# Side-chain swaps in a nanobody designed against a Streptomyces DUF6193 protein

The target was a DUF6193 family natural product biosynthesis protein from an unclassified Streptomyces.

Target sequence: MNVNEETRAAVVEAQWIDRRRTWADGLERLGPKVWRLGTIAVLEAAHAHPLLRQLYPYTSHCHVHFSSTTRFPYEVAVPFVIPLPDGRFRVVRRDPFGEVGEVATAGEAVDLVAAHAPPSLRLATTGLPMDA

Starting nanobody, numbered sequentially like the target: QVQLQESGGGLVQAGGSLRLSCAASERLDDIDDIGWFRQAPGREREFLAQIEMELGDTYYAESVKDRTTISRDNAKNTVYLEMNNLNADDTGIYFCAAIAFKKSPYYGEYGYWGQGTQVTVSS

Predicted starting complex, target first:
């Protein structure tokens, strides 16, 4: 393990903590809505996932994305998750663009995201492909 | 379709500040994110700052984060960029842009752009 990998891993973990704290604080300040609770659930489930926690999470509105880079411009090679007003979750792939599916729980959504990770997915924690 | 109009550009002395406005044709609640970018002649477009509309959370480019503030006024459908301690390297055309997932075929990308406003920093 070289110094750059240790630094990247710390930056990625700090981002997970920051995203979860930010959304928890936002929920308390603005009140609960189904999609706010959904975003929080996705962040919790994805942070617990051994593959996805090695990616850099960012949120756009209430959508949760997972980047291979740790700052803009982001590189998103796995699907992103949209918490829906009815409590379900839509999983959408960017390239090729398309809906992967809609599922009932954040855990199922996170599993579906991970199932669509390309073999050459670059991890944010290392900057290297996961199959390297 | 989301239409954006920047204003507040012009000539600024070095060491001064800029305050730009980005007026949106849609309610900010119907927009996912608004970001500010700039472009100097002959250079690639540079990200400066972004505000997401669900929580009002902000993101800044590392190079400008210590002197830049992005904010919003939902009643005016307007997002602002304030940048202090300007220098000649801050000269360029400043653009605001929006991500609006429900209104764009460009999922998760900035698909709506203003025409830009020129900022010129004199020494």
């Amino acid at each position: 393990m070289n110094v750059n990998e240790e630094t990247r891993a710390a930056v990625v973990e700090a981002q997970w903590i920051d995203r979860r704290r930010t959304w928890a604080d936002g929920l308390e300040r603005l009140g609960p809505k189904v999609w706010r609770l959904g975003t929080i659930a996705v962040l919790e489930a994805a942070h617990a996932h051994p593959l996805l926690r090695q990616l850099y999470p960012y949120t756009s509105h209430c959508h949760v994305h997972f980047s291979s880079t740790t700052r803009f411009p982001y590189e998103v090679a796995v699907p992103f998750v949209i918490p829906l007003p009815d409590g379900r979750f839509r999983v959408v792939r960017r390239d090729p663009f398309g809906e992967v599916g809609e599922v009932a729980t954040a855990g199922e959504a996170v599993d579906l995201v991970a199932a669509h990770a390309p073999p050459s997915l670059r991890l944010a924690t290392t900057g290297l492909p996961m199959d390297a | 379709q989301v239409q954006l109009q920047e204003s507040g550009g012009g000539l600024v002395q070095a060491g001064g500040s800029l305050r730009l406005s980005c007026a949106a044709s849609e309610r900010l609640d119907d927009i996912d994110d608004i970001g500010w970018f700039r472009q100097a002649p002959g250079r690639e477009r540079e990200f400066l700052a972004q505000i997401e509309m669900e929580l009002g959370d902000t993101y800044y480019a590392e190079s400008v984060k210590d002197r830049t503030t992005i904010s919003r006024d939902n009643a005016k459908n307007t997002v602002y960029l304030e940048m202090n301690n300007l220098n000649a390297d801050d000269t360029g055309i400043y653009f605001c842009a929006a991500i609006a997932f429900k209104k764009s075929p460009y999922y998760g990308e900035y698909g709506y752009w203003g025409q830009g406003t020129q900022v010129t920093v004199s020494s």

All structures and effects on binding described here were computational predictions, and none was measured.

## 1. Asp33Tyr/Asp57Leu/Tyr107Val

Modelling of Asp33Tyr/Asp57Leu/Tyr107Val suggested far poorer binding than the starting design. In that design, binder Asp33 hydrogen-bonded to target Ser60, binder Asp57 formed a salt bridge with target Arg19, and binder Tyr107 lay against target Phe80 and Phe97. The swaps removed two carboxylates and an aromatic ring, and the variant could not be placed reliably.

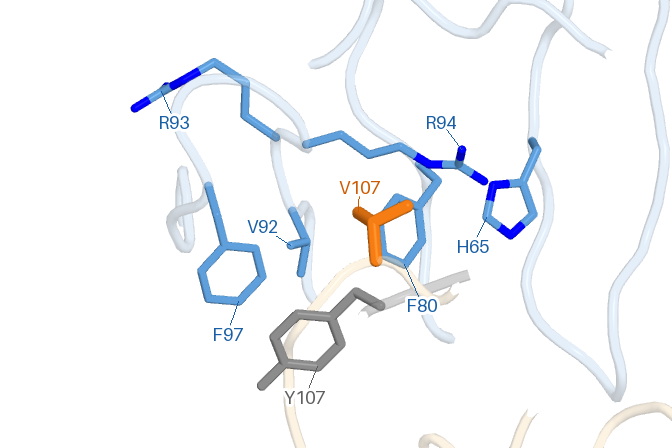
Tyr107Val laid onto the earlier pose near target Phe80 and Phe97, with the old side chain gray, the new one orange and target residues blue. Dashes in these pictures mark polar contacts in a single prediction; only those that persist from model to model count as bonds in the text.

## 2. Ile31Val/Asp33Asn/Tyr107Phe

With Ile31Val/Asp33Asn/Tyr107Phe, the nanobody was predicted to bind much more loosely, and its position was uncertain. Binder Ile31 had only grazed target His61, and Phe107 kept its predecessor's ring. Suspicion therefore fell on binder position 33, where an amide may be a poorer partner for target Ser60 than a carboxylate.

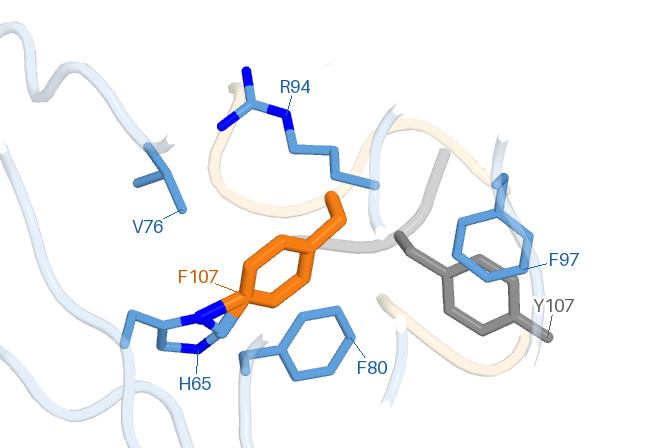
Tyr107Phe near target Phe80, Arg94 and Phe97.

## 3. Asp33Leu/Glu54Gln/Leu55Trp

For Asp33Leu/Glu54Gln/Leu55Trp, the predicted outcome was a large loss of affinity. Binder Glu54 had hydrogen-bonded to target Trp35 and His61 and paired with target Arg36, a salt bridge that glutamine cannot make. Binder Leu55 had rested on the target helix at Thr22, Trp23 and Gly26, where tryptophan may be too bulky. Leucine at binder position 33 also lacked a hydrogen-bonding side chain. No dependable pose emerged.

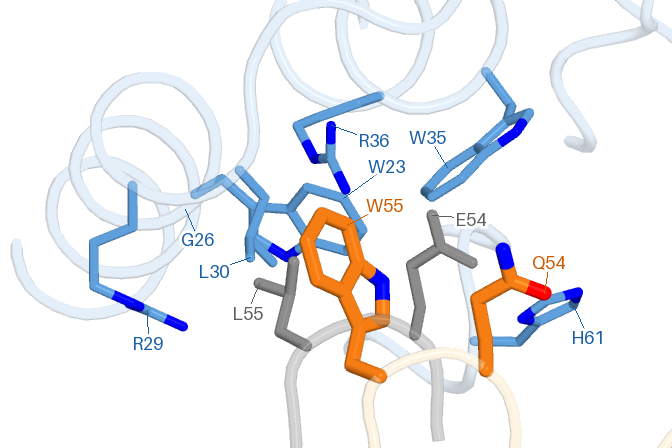
Leu55Trp/Glu54Gln near target Trp23, Gly26, Trp35 and Arg36.

## 4. Glu52Thr/Glu54Trp/Tyr59His

Glu52Thr/Glu54Trp/Tyr59His likely made a far poorer binder, one the prediction could not position with confidence. Binder Glu52 had only brushed target His61, but binder Tyr59 had hydrogen-bonded to target Arg19 and Thr59, which the shorter histidine might not reach. Tryptophan at binder position 54 again removed the charge facing target Arg36.

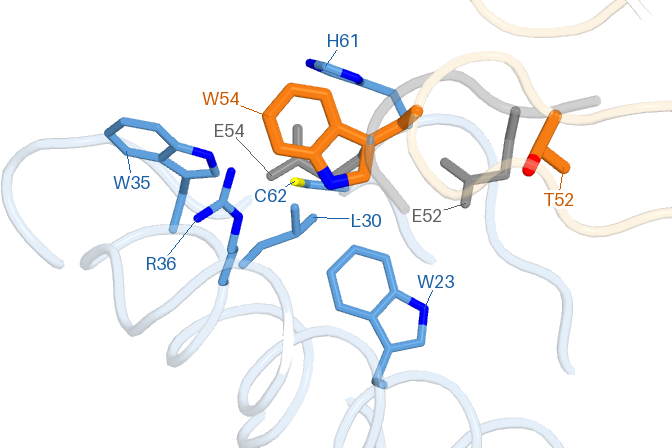
Glu54Trp/Glu52Thr near target Trp23, Trp35, Arg36 and His61.

## 5. Asp33Asn/Glu52Asn/Leu55Val

The calculations for Asp33Asn/Glu52Asn/Leu55Val pointed to poorer binding, without a settled pose. The binder lost acids near target Ser60 and His61, and valine may have been too short to cover the target helix as Leu55 had. These effects could not be separated.

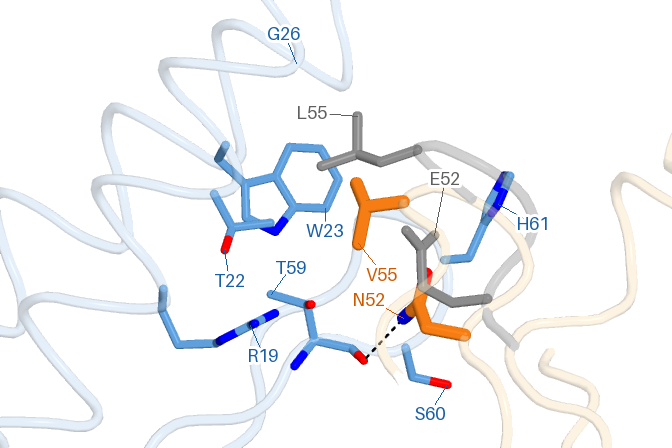
Leu55Val/Glu52Asn near target Thr22, Trp23, Ser60 and His61.

## 6. Gly56Asp/Ile99Lys/Gly111Val

Carrying Gly56Asp/Ile99Lys/Gly111Val, the nanobody was expected to bind more loosely, and no clear placement was found. Neither binder glycine had made a stable contact, and binder Ile99 had only skimmed target Ser60, so contacts did not explain the result. Replacing glycines may have strained the binder's loops.

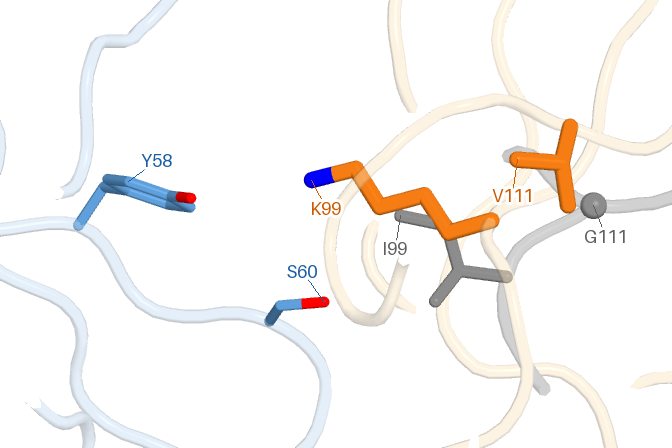
Ile99Lys/Gly111Val near target Tyr58 and Ser60.

## 7. Asp29Asn/Asp33Ser

Asp29Asn/Asp33Ser brought a steep predicted loss of affinity and left the pose unresolved. Binder Asp29 had been marginal to target His61, whereas binder Asp33 had bonded directly to target Ser60. Serine can hydrogen-bond, but may have lacked the necessary reach or charge.

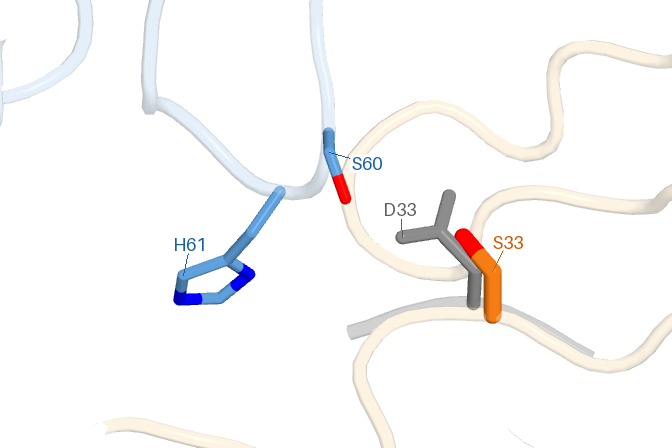
Asp33Ser near target Ser60 and His61.

## 8. Asp29Thr/Asp33Glu/Tyr107Trp

Asp29Thr/Asp33Glu/Tyr107Trp was likely far weaker than the running best, still the starting design, and had no trustworthy pose. The binder kept its charge at position 33 but lengthened the side chain, enlarged the ring facing target Phe80 and Phe97, and lost a peripheral acid. Every replacement of binder Asp33 had accompanied a loss, suggesting that both length and charge mattered, although it was never swapped alone.

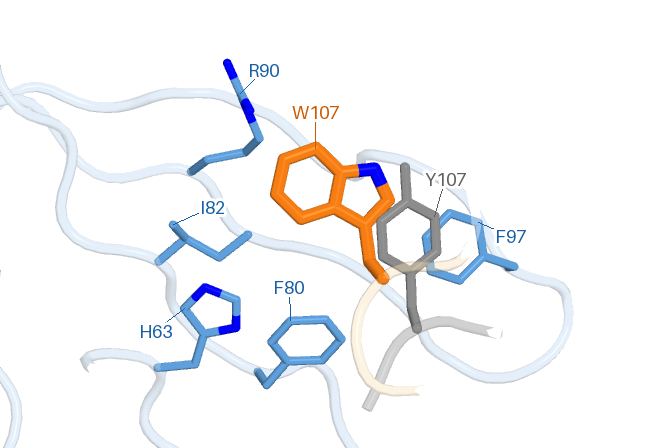
Tyr107Trp near target His63, Phe80, Ile82 and Phe97.

## 9. Ile99Lys/Ala100Leu/Lys102Arg

Modelling of Ile99Lys/Ala100Leu/Lys102Arg suggested essentially unchanged binding, and the swaps were not kept. Binder Lys99 merely brushed target Tyr58 and Ser60, while binder positions 100 and 102 still made no lasting contact. A salt bridge appeared between binder Glu109 and target Arg94 without evident benefit. The tolerance of Ile99Lys here hinted that the glycine swaps had been the problem in round 6.

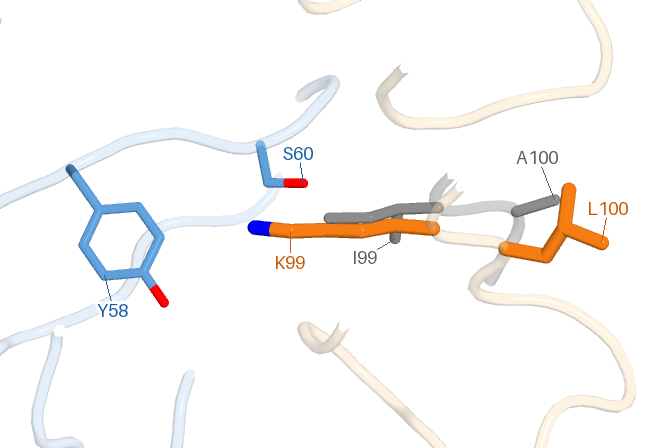
Ile99Lys/Ala100Leu near target Tyr58 and Ser60.

## 10. Tyr106Ser/Tyr107Gln/Gly108His

With Tyr106Ser/Tyr107Gln/Gly108His, the nanobody was predicted to bind more tightly, and this variant became the running best. Binder position 107 gave up its contacts with target Phe80 and Phe97, but binder His108 now lay against both and against target Arg94, which the glycine had only grazed. Binder Ser106 and Phe101 also reached target Phe97, while binder Tyr59 lost its bond to the backbone of target Thr59. The rearranged CDR3 seemed to cover the aromatic patch better, though no single swap could be credited.

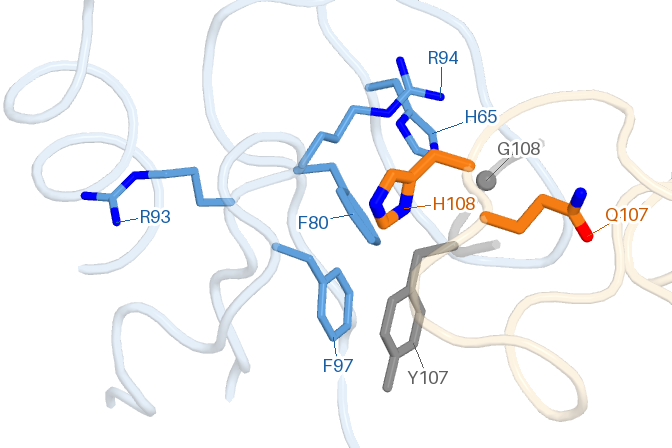
Gly108His/Tyr107Gln near target Phe80, Arg94 and Phe97.

## 11. Asp32Leu/Leu55Gln

For Asp32Leu/Leu55Gln, the predicted outcome was a loss of affinity, with an uncertain pose. Binder Asp32 had rested against target His61, and binder Leu55 against target Thr22, Trp23 and Gly26. The swaps put a hydrocarbon beside the polar histidine and an amide on a largely nonpolar helix face, and either could have been a mismatch.

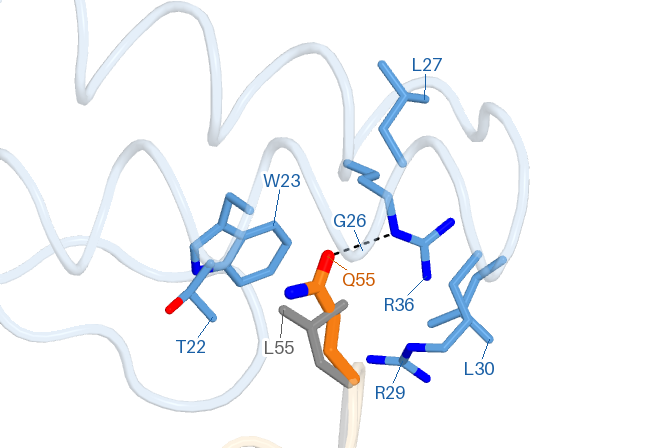
Leu55Gln near target Thr22, Trp23, Gly26 and Arg29.

## 12. Glu52Leu/Tyr59Trp

Glu52Leu/Tyr59Trp likely gave a much poorer binder, and it could not be placed securely. In the running best, binder Glu52 sat against target Ser60 and His61, while binder Tyr59 only just reached target Tyr74. Leucine probably suited that polar site badly, although crowding by tryptophan could not be excluded.

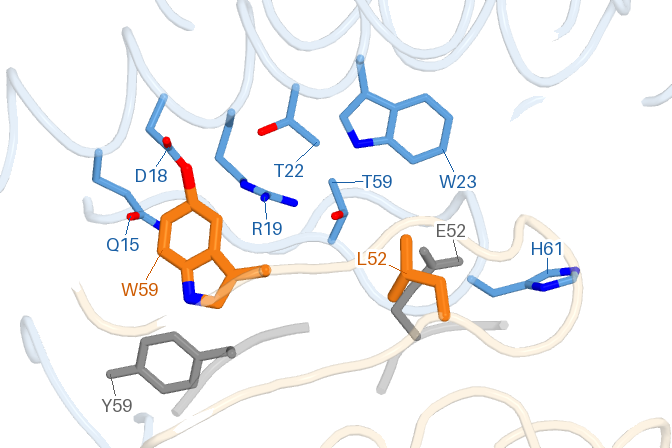
Tyr59Trp/Glu52Leu near target Arg19, Thr59 and His61.

## 13. Glu54Tyr/Asp57Trp/Phe101Ser

The calculations for Glu54Tyr/Asp57Trp/Phe101Ser indicated far poorer binding and yielded no reliable pose. The binder lost the acids paired with target Arg36 and Arg19, along with the ring that had covered target His63, Phe80, Ile82 and Phe97. Aromatic rings can stack on arginine, but evidently did not compensate here.

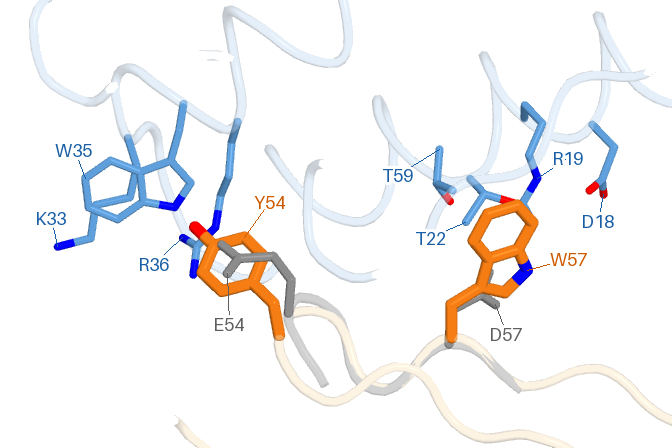
Glu54Tyr/Asp57Trp laid onto the earlier pose near target Arg19, Trp35 and Arg36.

## 14. His108Glu/Glu109Thr

Carrying His108Glu/Glu109Thr, the nanobody was expected to bind about as well as the running best, which was retained. Binder Glu108 kept the contact with target Phe80 and lost that with Phe97, but lay against target His65 and hydrogen-bonded to target His63 and, through a backbone contact, Arg94. Binder position 109 still only grazed Arg94, and binder Tyr59 regained its bond to target Thr59. Polar contacts apparently could substitute for ring packing at binder position 108.

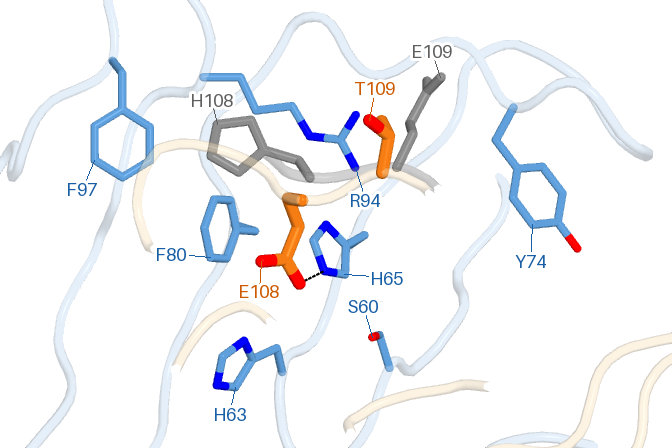
His108Glu/Glu109Thr near target His63, His65, Phe80 and Arg94.

## 15. Asp32Glu/Phe101Trp/Ser106Phe

Asp32Glu/Phe101Trp/Ser106Phe produced a predicted drop in affinity. Binder positions 32 and 106 kept their respective contacts with target His61 and Phe97. Binder Trp101, however, retained target His63 and Ile82 while losing Phe80 and Phe97, and binder His108 left target Arg94. The larger ring may have fitted the patch less well, a cost that the restored bond from binder Tyr59 to target Thr59 did not offset.

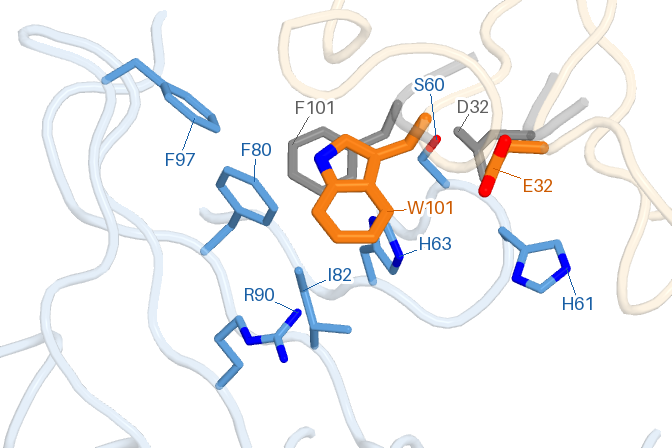
Phe101Trp/Asp32Glu near target His61, His63, Phe80 and Phe97.

## 16. Pro105Arg/Glu109Asp

Pro105Arg/Glu109Asp likely made a better binder, and both swaps were carried forward. Binder Arg105 touched target Phe97 more lightly than the proline had, and binder Asp109 lost the glutamate's faint contact with target Arg94. Binder His108 exchanged its packing on those two residues for a hydrogen bond to target His63. These contacts did not readily explain the gain, although removing proline may have let the loop relax.

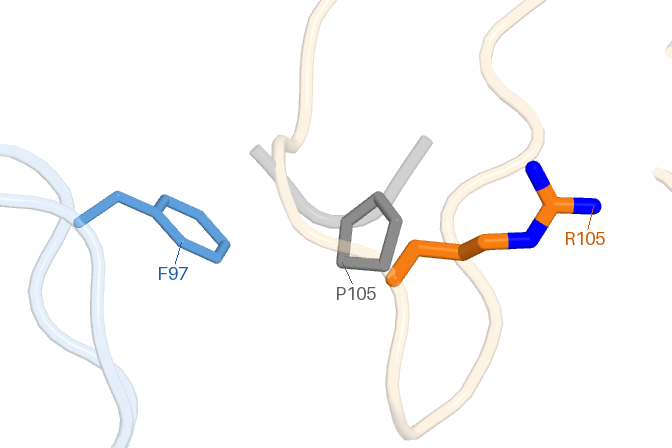
Pro105Arg near target Phe97.

## 17. Tyr59Ile/Ile99Leu/Ser106Glu

Modelling of Tyr59Ile/Ile99Leu/Ser106Glu suggested far poorer binding, with no firm placement. All three binder residues had made only glancing contacts: Tyr59 with target Arg71, Phe72 and Tyr74, Ile99 with target Ser60, and Ser106 with target Phe97. So large a loss was hard to explain from these, and may have reflected altered loop shapes.

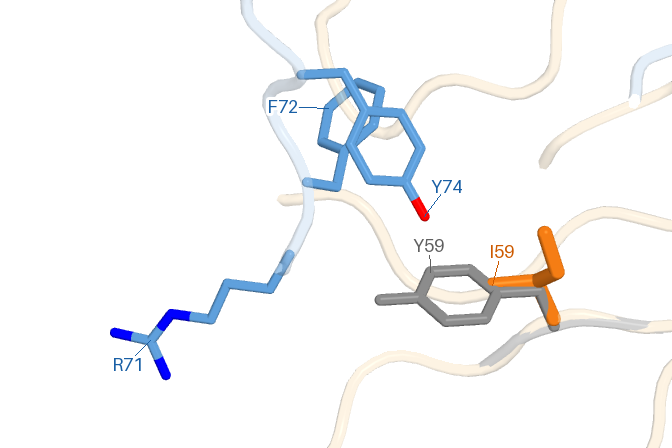
Tyr59Ile laid onto the earlier pose near target Arg71, Phe72 and Tyr74.

## 18. Ala100Asn/Lys102Arg/Gly111Ala

With Ala100Asn/Lys102Arg/Gly111Ala, the nanobody was predicted to bind much more tightly, and the swaps were kept. Binder Arg102 lay against target His61, which the lysine had only brushed, and binder Glu52 gained a hydrogen bond to that histidine's backbone. Binder Phe101 shifted from target His63 and Ile82 toward His65 and Arg94, while binder Leu55 lost target Gly26. Binder positions 100 and 111 still made no stable contact and may have acted through loop shape. Lys102Arg had been part of a neutral combination in round 9, so it could not be credited alone.

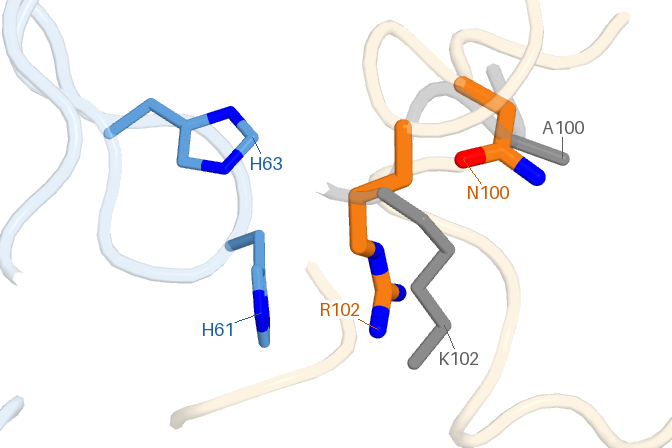
Lys102Arg/Ala100Asn near target His61 and His63.

## What the predictions favored

The best design combined the swaps of rounds 10, 16 and 18, all in CDR3. It had a confidently modelled interface and was predicted to bind far better than the starting nanobody.

Final sequence: QVQLQESGGGLVQAGGSLRLSCAASERLDDIDDIGWFRQAPGREREFLAQIEMELGDTYYAESVKDRTTISRDNAKNTVYLEMNNLNADDTGIYFCAAINFRKSRSQHDYAYWGQGTQVTVSS

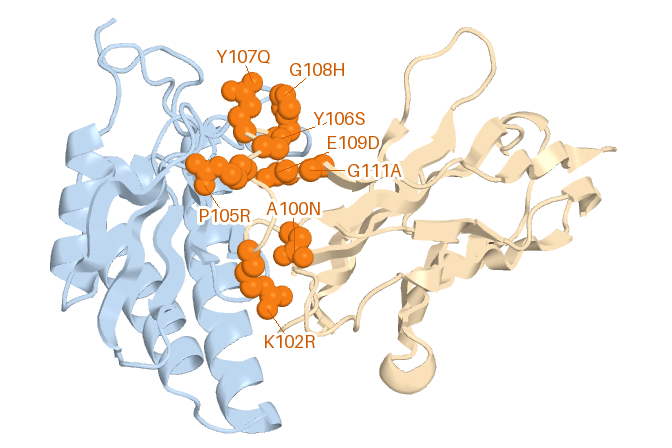
The final complex, with the target pale blue, the binder pale orange and side chains that differ from the start as orange spheres.

The predictions favored keeping the binder's acidic contacts: Asp32 and Asp33 at target His61 and Ser60, Glu52 at the same loop, Glu54 at target Trp35 and Arg36, and Asp57 at target Arg19. Nonpolar surfaces were met by binder Leu55 on target Thr22 and Trp23, by binder Phe37, Phe47 and Tyr110 on target Phe72, and by binder Phe101 on target His65, Phe80, Arg94 and Phe97.

CDR3 offered the room for improvement, mostly with polar side chains around Phe101. In the final model, binder Arg102 and Arg105 lay against target His61 and Phe97, respectively. Binder Gln107 contacted target Arg94 and Asp95, and binder Asp109 hydrogen-bonded to target Tyr58 and formed a salt bridge with Arg94.

Because swaps always came in groups, conclusions about single positions remained inferences. Within that limit, the predictions argued against neutralizing or lengthening the CDR1 and CDR2 acids, changing the size or polarity of binder Leu55 or Phe101, and replacing binder Tyr59 despite its slight contacts. They favored an acidic face with well-fitted nonpolar side chains, and a CDR3 shaped to the target surface around Phe80, Arg94 and Phe97.